The target is a DUF2846 domain-containing protein from Burkholderiales.

Target sequence: MTPIRTLALALAATTMVGCASFKPGDKTAEAELKKFATVPGKSSLYVCREKAAFVAAGVSSNVLVNKQDVGTVKPNTFVHAIVEPGKHEVQLKNDGMMSVATPTISIETKPNELAFLWVGVTGGGWGVYTIDHFRNATEGMGCVADATYSVKAM

Starting binder sequence: DEAAEKALKAGLKLAKEIFEDSGLDPFPSNIDDVKIELIEKSIDKRPNPSGKIDTFDVYGFRLTDKDGKSYLMAVVKDEKGRYTLAIRKAN

Computed backbone of the complex, before any changes:
């Protein structure tokens, strides 16, 4: 008899359509962001969506930093925000065909810091977002260096 | 199933928070009248960017309101006990 996973795979196929608008950032700005220079007195936050082998089925989602949209992530993209040192809330949310929420990640950043978060997709065929810290900045830089810069569409 | 019930409660709480924060139409408009079916209980394992294998408990639900409108809701629990959600209309 058909295993339960067959039903989940069918459901995931129906969730492939991204709901958030993607807008690539300026290529010159992208190149500068990939130099990973600090911003004096501020914190730089990178949120990088990992490559997906088959999760082109995953939806695009807005990244909220302190409840403000800073851009959309899809596989192999990143967003960037310059924030004051202190505590920040980061979340993925969309408001389209599929409603998605991750846990809100609380981070604390220091002056002159580069902070890196990754976004992945799990849930087998369901395409459910996860968000967490990279183990270290080197891994975060690796993700960003290989990704495309995304900005807020409007 | 106690684990599935916990996932359901967490998923419904997250869905309520999404709708309250986003201004989207409430789903479901009255949860007390909703038929709830567990349609998947599985485990997903994925390498994270550090190469460690993360394990996720996956719970899939079909929710049907009294008017026959249905939704598909996936609730995923990570190793830290955090829940995340994806939900969409099915018809």
């Amino acid at each position: 008899m058909t295993p339960i996973r067959t039903l989940a795979l069918a459901l995931a196929a129906t969730t492939m359509v991204g709901c958030a608008s993607f807008k690539p950032g300026d290529k010159t700005a992208e190149a500068e962001l990939k130099k990973f220079a600090t911003v004096p007195g501020k914190s730089s936050l990178y949120v990088c969506r990992e490559k997906a082998a088959f999760v082109a089925a995953g939806v695009s989602s807005n990244v909220l930093v302190n409840k403000q949209d800073v851009g959309t992530v899809k596989p192999n993209t990143f967003v960037h925000a310059i924030v004051e040192p202190g505590k920040h809330e980061v979340q993925l949310k969309n408001d389209g065909m599929m409603s998605v929420a991750t846990p809100t990640i609380s981070i604390e950043t220091k002056p002159n810091e580069l902070a890196f978060l990754w976004v992945g997709v799990t849930g087998g065929g369901w395409g459910v977002y996860t968000i967490d810290h990279f183990r270290n900045a080197t891994e975060g830089m690796g993700c960003v260096a290989d990704a495309t810069y995304s900005v807020k569409a409007m | 199933d106690e684990a599935a019930e916990k996932a359901l409660k967490a998923g419904l709480k997250l869905a309520k928070e999404i709708f309250e924060d986003s201004g989207l139409d409430p789903f479901p408009s009255n949860i007390d009248d909703v038929k709830i079916e567990l349609i998947e209980k599985s485990i997903d394992k994925r390498p994270n960017p550090s190469g460690k294998i993360d394990t996720f408990d996956v719970y899939g639900f079909r929710l049907t309101d009294k008017d026959g409108k249905s939704y598909l809701m996936a609730v995923v629990k990570d190793e830290k006990g955090r829940y995340t959600l994806a939900i969409r209309k099915a018809n």

All structures and binding effects described here are computed predictions, not measurements.

Problem: Are F19M, G60Y and L72Q together predicted to weaken the binder's interaction with the target?

Solution: Yes, and the starting sequence remains the working design. Binder F19, in the first helix, grazes target S99, while G60 and L72, in the second and third strands, graze target W126. The mutant has no reliable modelled pose, so its contacts cannot show which mutation is responsible.

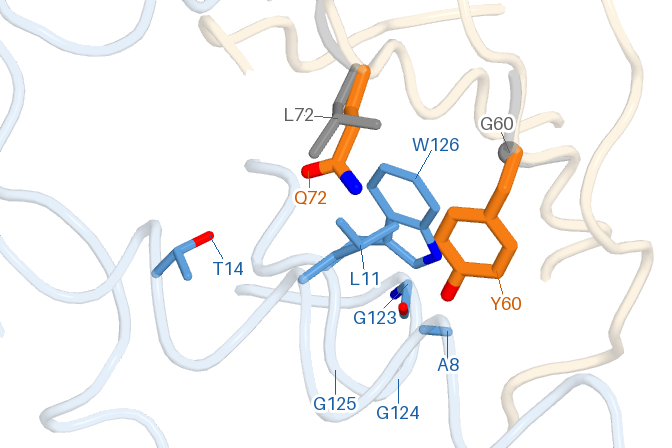
G60Y and L72Q are overlaid on the earlier pose near target G123 to W126, with old side chains gray, new ones orange and target residues blue. The close-ups each come from a single predicted structure, whose polar contacts are dashed; the description keeps to bonds found in a majority of the models.

Problem: Estimate whether Y83F improves, impairs or maintains binding.

Solution: It likely maintains binding, and is not kept. Either ring at this position in the binder's fourth strand only brushes target P103, suggesting that the tyrosine hydroxyl adds little.

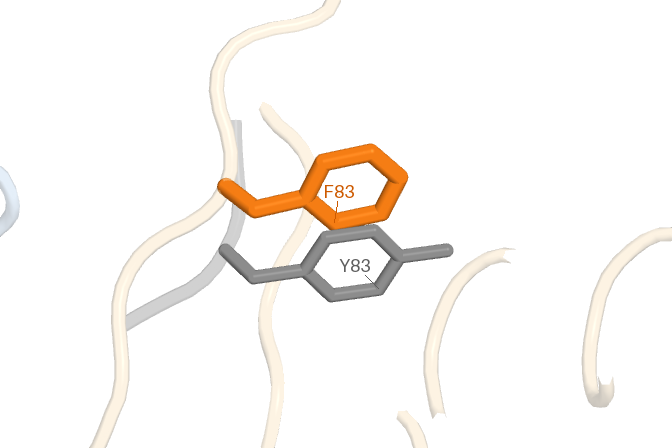
Y83F is shown with no target residue close enough to draw.

Problem: Is predicted binding gained or reduced with D44E, A74F and L85R?

Solution: It is greatly reduced, and the mutant is dropped. Binder D44, in the first strand, hydrogen-bonds to target T122 and the backbone of G123 and G124. Binder A74 lies against target W126, and binder L85 pairs backbones with target A101. Larger side chains may disturb these close fits, but no dependable pose emerges to test that idea.

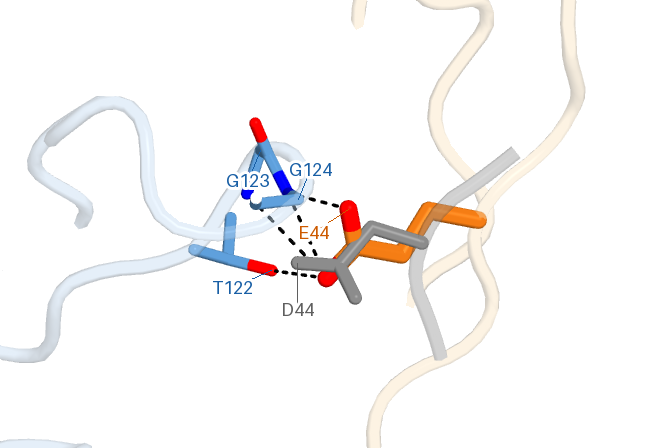
D44E is shown beside target T122, G123 and G124.

Problem: If P49M and I87Y went into the binder, would the modelled complex be more or less stable?

Solution: Much less stable, so neither is kept. Binder loop residue P49 rests on target W118 and F134, and binder I87 forms a backbone hydrogen bond with target S99. The mutant cannot be placed confidently. Losing proline's rigidity or crowding the strand pairing could each contribute.

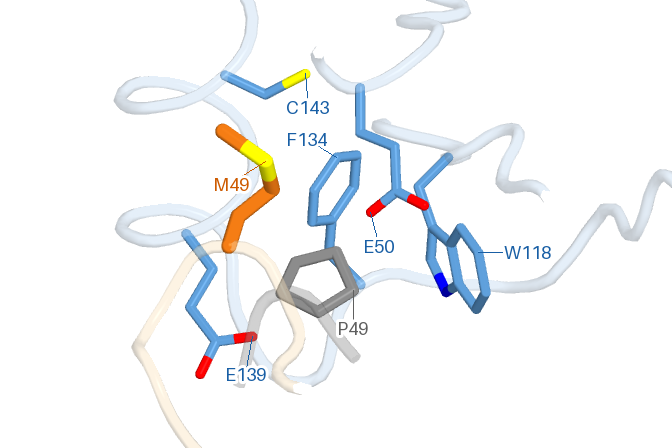
P49M is shown with target E50, W118, F134 and E139.

Problem: Is D54A expected to weaken the interaction?

Solution: No, the interaction is essentially unaffected, and the working design stands. D54, in the binder's second strand, only skims target W118, and alanine makes no lasting contact. Binder R46 replaces N48 against W118, which may offset any loss.

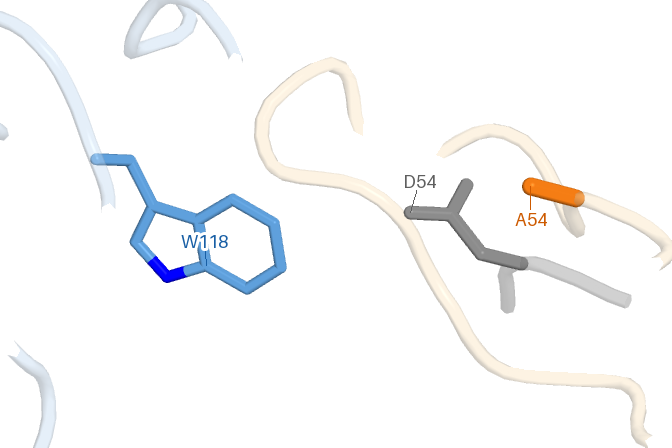
D54A is shown near target W118.

Problem: Estimate the effect of I39L, M73N and R88L on binding.

Solution: They likely impair it severely, and are discarded. Binder I39 sits against target W126, binder M73 just reaches the same ring, and binder R88 leans on target M98. All are strand residues, so a disturbed sheet is possible, but the mutant's pose is too uncertain to reveal a cause.

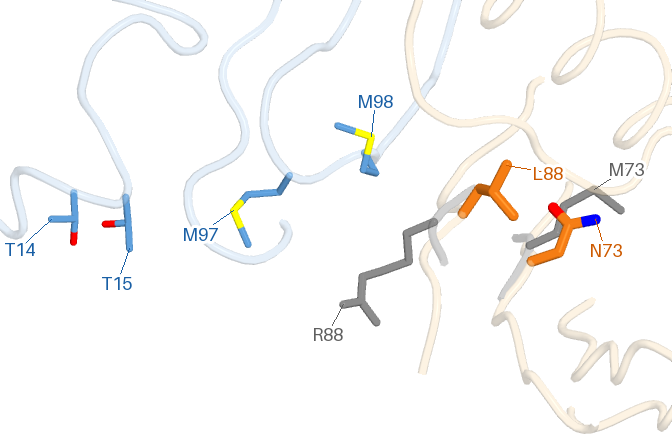
R88L and M73N are shown with target T14, T15, M97 and M98.

Problem: Is predicted binding gained or reduced with L24K and Y83F?

Solution: Gained, and this mutant becomes the working design. In a binder loop, L24 hardly reaches target D95 and S99, whereas K24 lies against D95 and forms a salt bridge with it. Binder F83 stays peripheral. Elsewhere, binder L14 and R46 gain packing on target A101 and W118, respectively. Since Y83F alone was neutral, the new charge pair is the likelier cause.

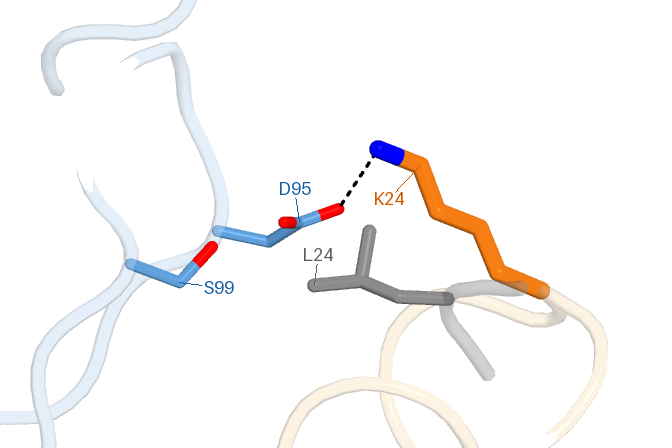
L24K is shown beside target D95 and S99.

Problem: With I18L in the binder, would the modelled complex be more or less stable?

Solution: Less stable, so I18 stays. From the binder's first helix, isoleucine covers target K93, D95, S99, V100 and A101. Leucine retains only K93 and S99, and binder L14 and I87 also lose packing. In this design, isoleucine's branch near the backbone seems to fit the surface better.

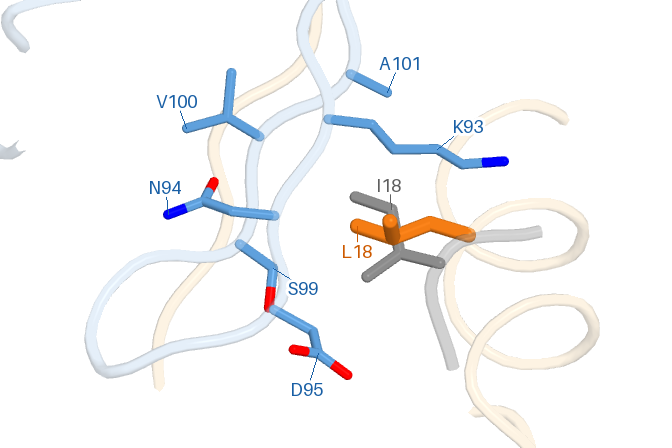
I18L is shown against target K93 to D95 and S99 to A101.

Problem: Is T84Y predicted to weaken the interaction?

Solution: No, the interaction tightens, and Y84 joins the working design. T84, in the binder's fourth strand, contacts target T102 and V128 and hydrogen-bonds to the Y129 backbone. Tyrosine gives up that bond but spreads across target T102, P103 and T130, while binder V76 gains packing on target T122. The broader coverage may outweigh the lost bond.

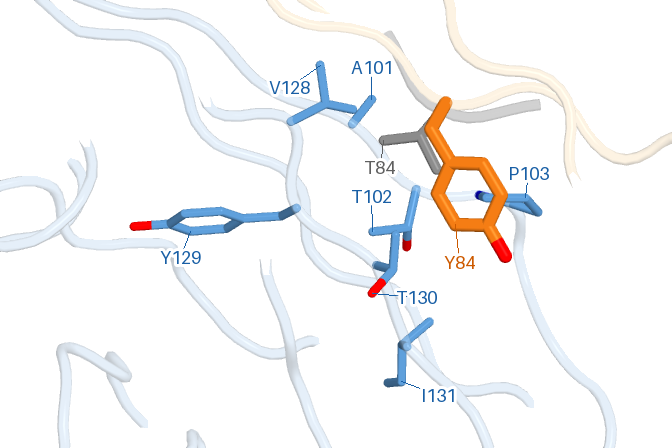
T84Y is shown between target A101 to P103 and V128 to I131.

Problem: Estimate whether F83Y improves, impairs or maintains binding.

Solution: It likely maintains binding, and F83 is retained. Both rings make only glancing contact with target T102 and P103, so the hydroxyl again appears unimportant.

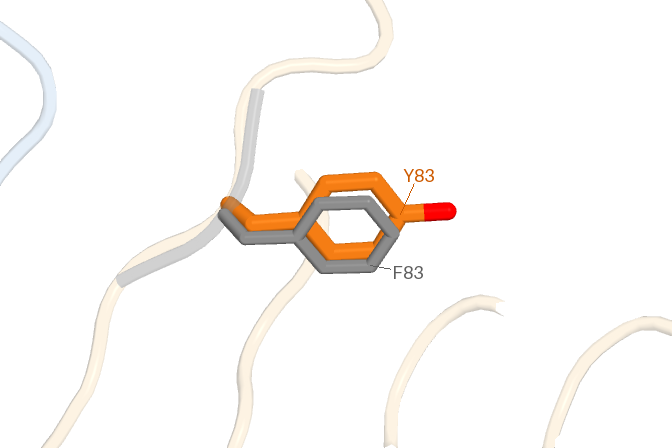
F83Y is shown without target residues, none being near enough to draw.

Problem: Is predicted binding gained or reduced with E17I, E40F and F83I?

Solution: It is sharply reduced, and the working design is unchanged. Binder E17, in the first helix, has no persistent target contact, and F83 is marginal. Binder E40, in the first strand, touches and hydrogen-bonds to target W126. Phenylalanine's side chain cannot make that bond, but with several changes and no trustworthy pose, the cause remains open.

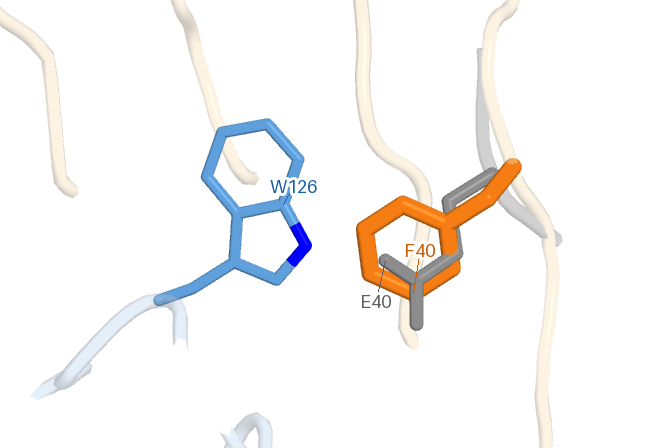
E40F is overlaid on the earlier pose beside target W126.

Problem: If I18L went into the binder now that it carries Y84, would the modelled complex be more or less stable?

Solution: About equally stable, and I18 is retained. Leucine again loses target D95, V100 and A101, but now reaches N94 alongside K93 and S99. This time no packing is lost elsewhere, which suggests that the mutation's cost depends on the surrounding design.

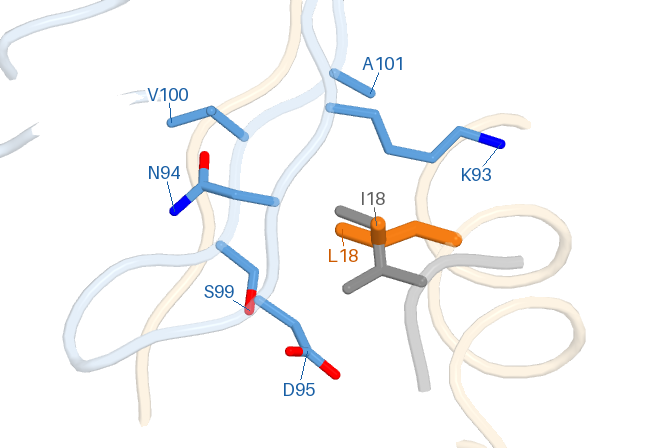
I18L in the Y84 design is shown with target K93 to D95 and S99 to A101.

Problem: Are S22D, R46M and F61M expected to weaken the interaction?

Solution: Yes, and they are set aside. S22, in the binder's first helix, hydrogen-bonds to target D95, whereas aspartate puts a like charge beside it. In the first strand, M46 keeps packing on target W118 and V121 and adds T122, but loses arginine's hydrogen bond to T130. Binder position 61 only grazes target W126 either way. Binder K52 also ends up near the like-charged target R135. Repulsion and lost hydrogen bonds are plausible causes, though no mutation is isolated.

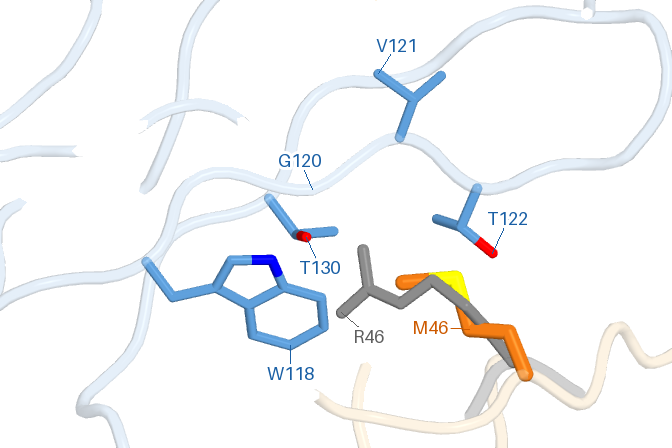
R46M is shown with target W118, V121, T122 and T130.

Problem: Estimate how P47K, S70V and Y84S affect binding.

Solution: They likely improve it, and all enter the working design. Unlike proline, K47 in the binder's first strand just reaches target E50. Position 70, in the third strand, stays out of contact. Binder S84 trades tyrosine's packing for the hydrogen bond to the target Y129 backbone that threonine once made. Binder P49 gains contact with target E50, and binder S50 gains hydrogen bonds to the target R135 backbone. A better-seated loop may explain the gain, but no single mutation can be credited.

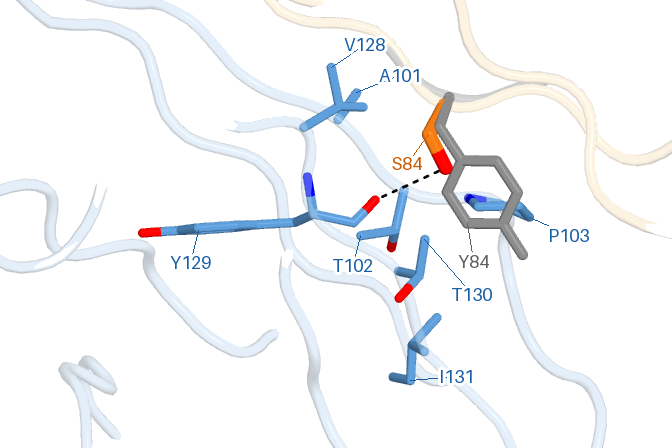
Y84S is shown between target A101 to P103 and V128 to I131.

Problem: Is predicted binding gained or reduced with F56L and V76H?

Solution: It is greatly reduced, and neither is kept. In the binder's second strand, F56 spans target T122 and T130, while leucine reaches only T122. In the third strand, H76 still touches target V128 but swaps valine's packing on T122 for a hydrogen bond. Binder D44 loses its own bond to T122, and the P49–S50 loop loosens. This patch seems to prefer a close nonpolar fit.

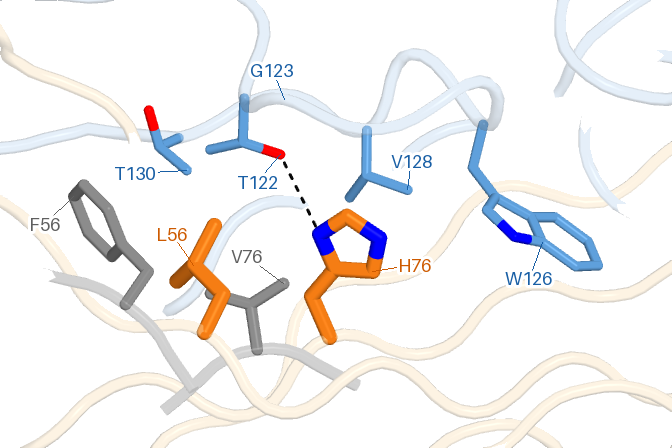
V76H and F56L are shown with target T122, G123, W126, V128 and T130.

The best design carries L24K, P47K, S70V, Y83F and T84S. It is predicted to bind far better than the start, with a confidently modelled interface.

Final binder sequence: DEAAEKALKAGLKLAKEIFEDSGKDPFPSNIDDVKIELIEKSIDKRKNPSGKIDTFDVYGFRLTDKDGKVYLMAVVKDEKGRFSLAIRKAN

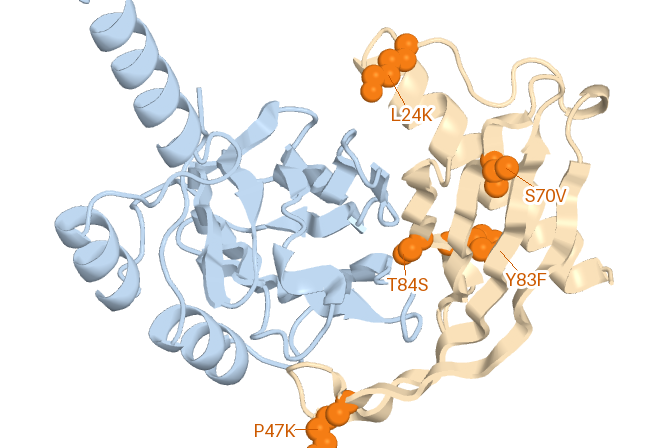
The final complex shows the target in pale blue, the binder in pale orange and the changed side chains as orange spheres.

The predictions favor a binder that pairs backbones with target S99 and A101, through positions 87 and 85, and covers that strand with a branched nonpolar residue at 18, where isoleucine is the safer choice. Target D95 suits a hydrogen-bond donor at binder position 22 and a positive charge at 24. Salt bridges also link binder D21 to target K93, and binder K80 and R82 to target D132.

Around target T122 to T130, the favored binder has an aromatic ring at 56 and compact nonpolar residues at 39, 58, 74 and 76, with D44, E40 and R46 supplying hydrogen bonds. Its P49–S50 loop rests on target W118 and F134 and bonds to R135 and E139. Position 84 accommodates either a broad ring or a small hydroxyl side chain, and 83 accepts either phenylalanine or tyrosine.

The predictions argue against a negative charge beside target D95, smaller or more polar side chains on the T122 patch, and added bulk at close fits such as binder 44, 49, 74 and 87. These cautions come from combined mutations, so each remains an inference.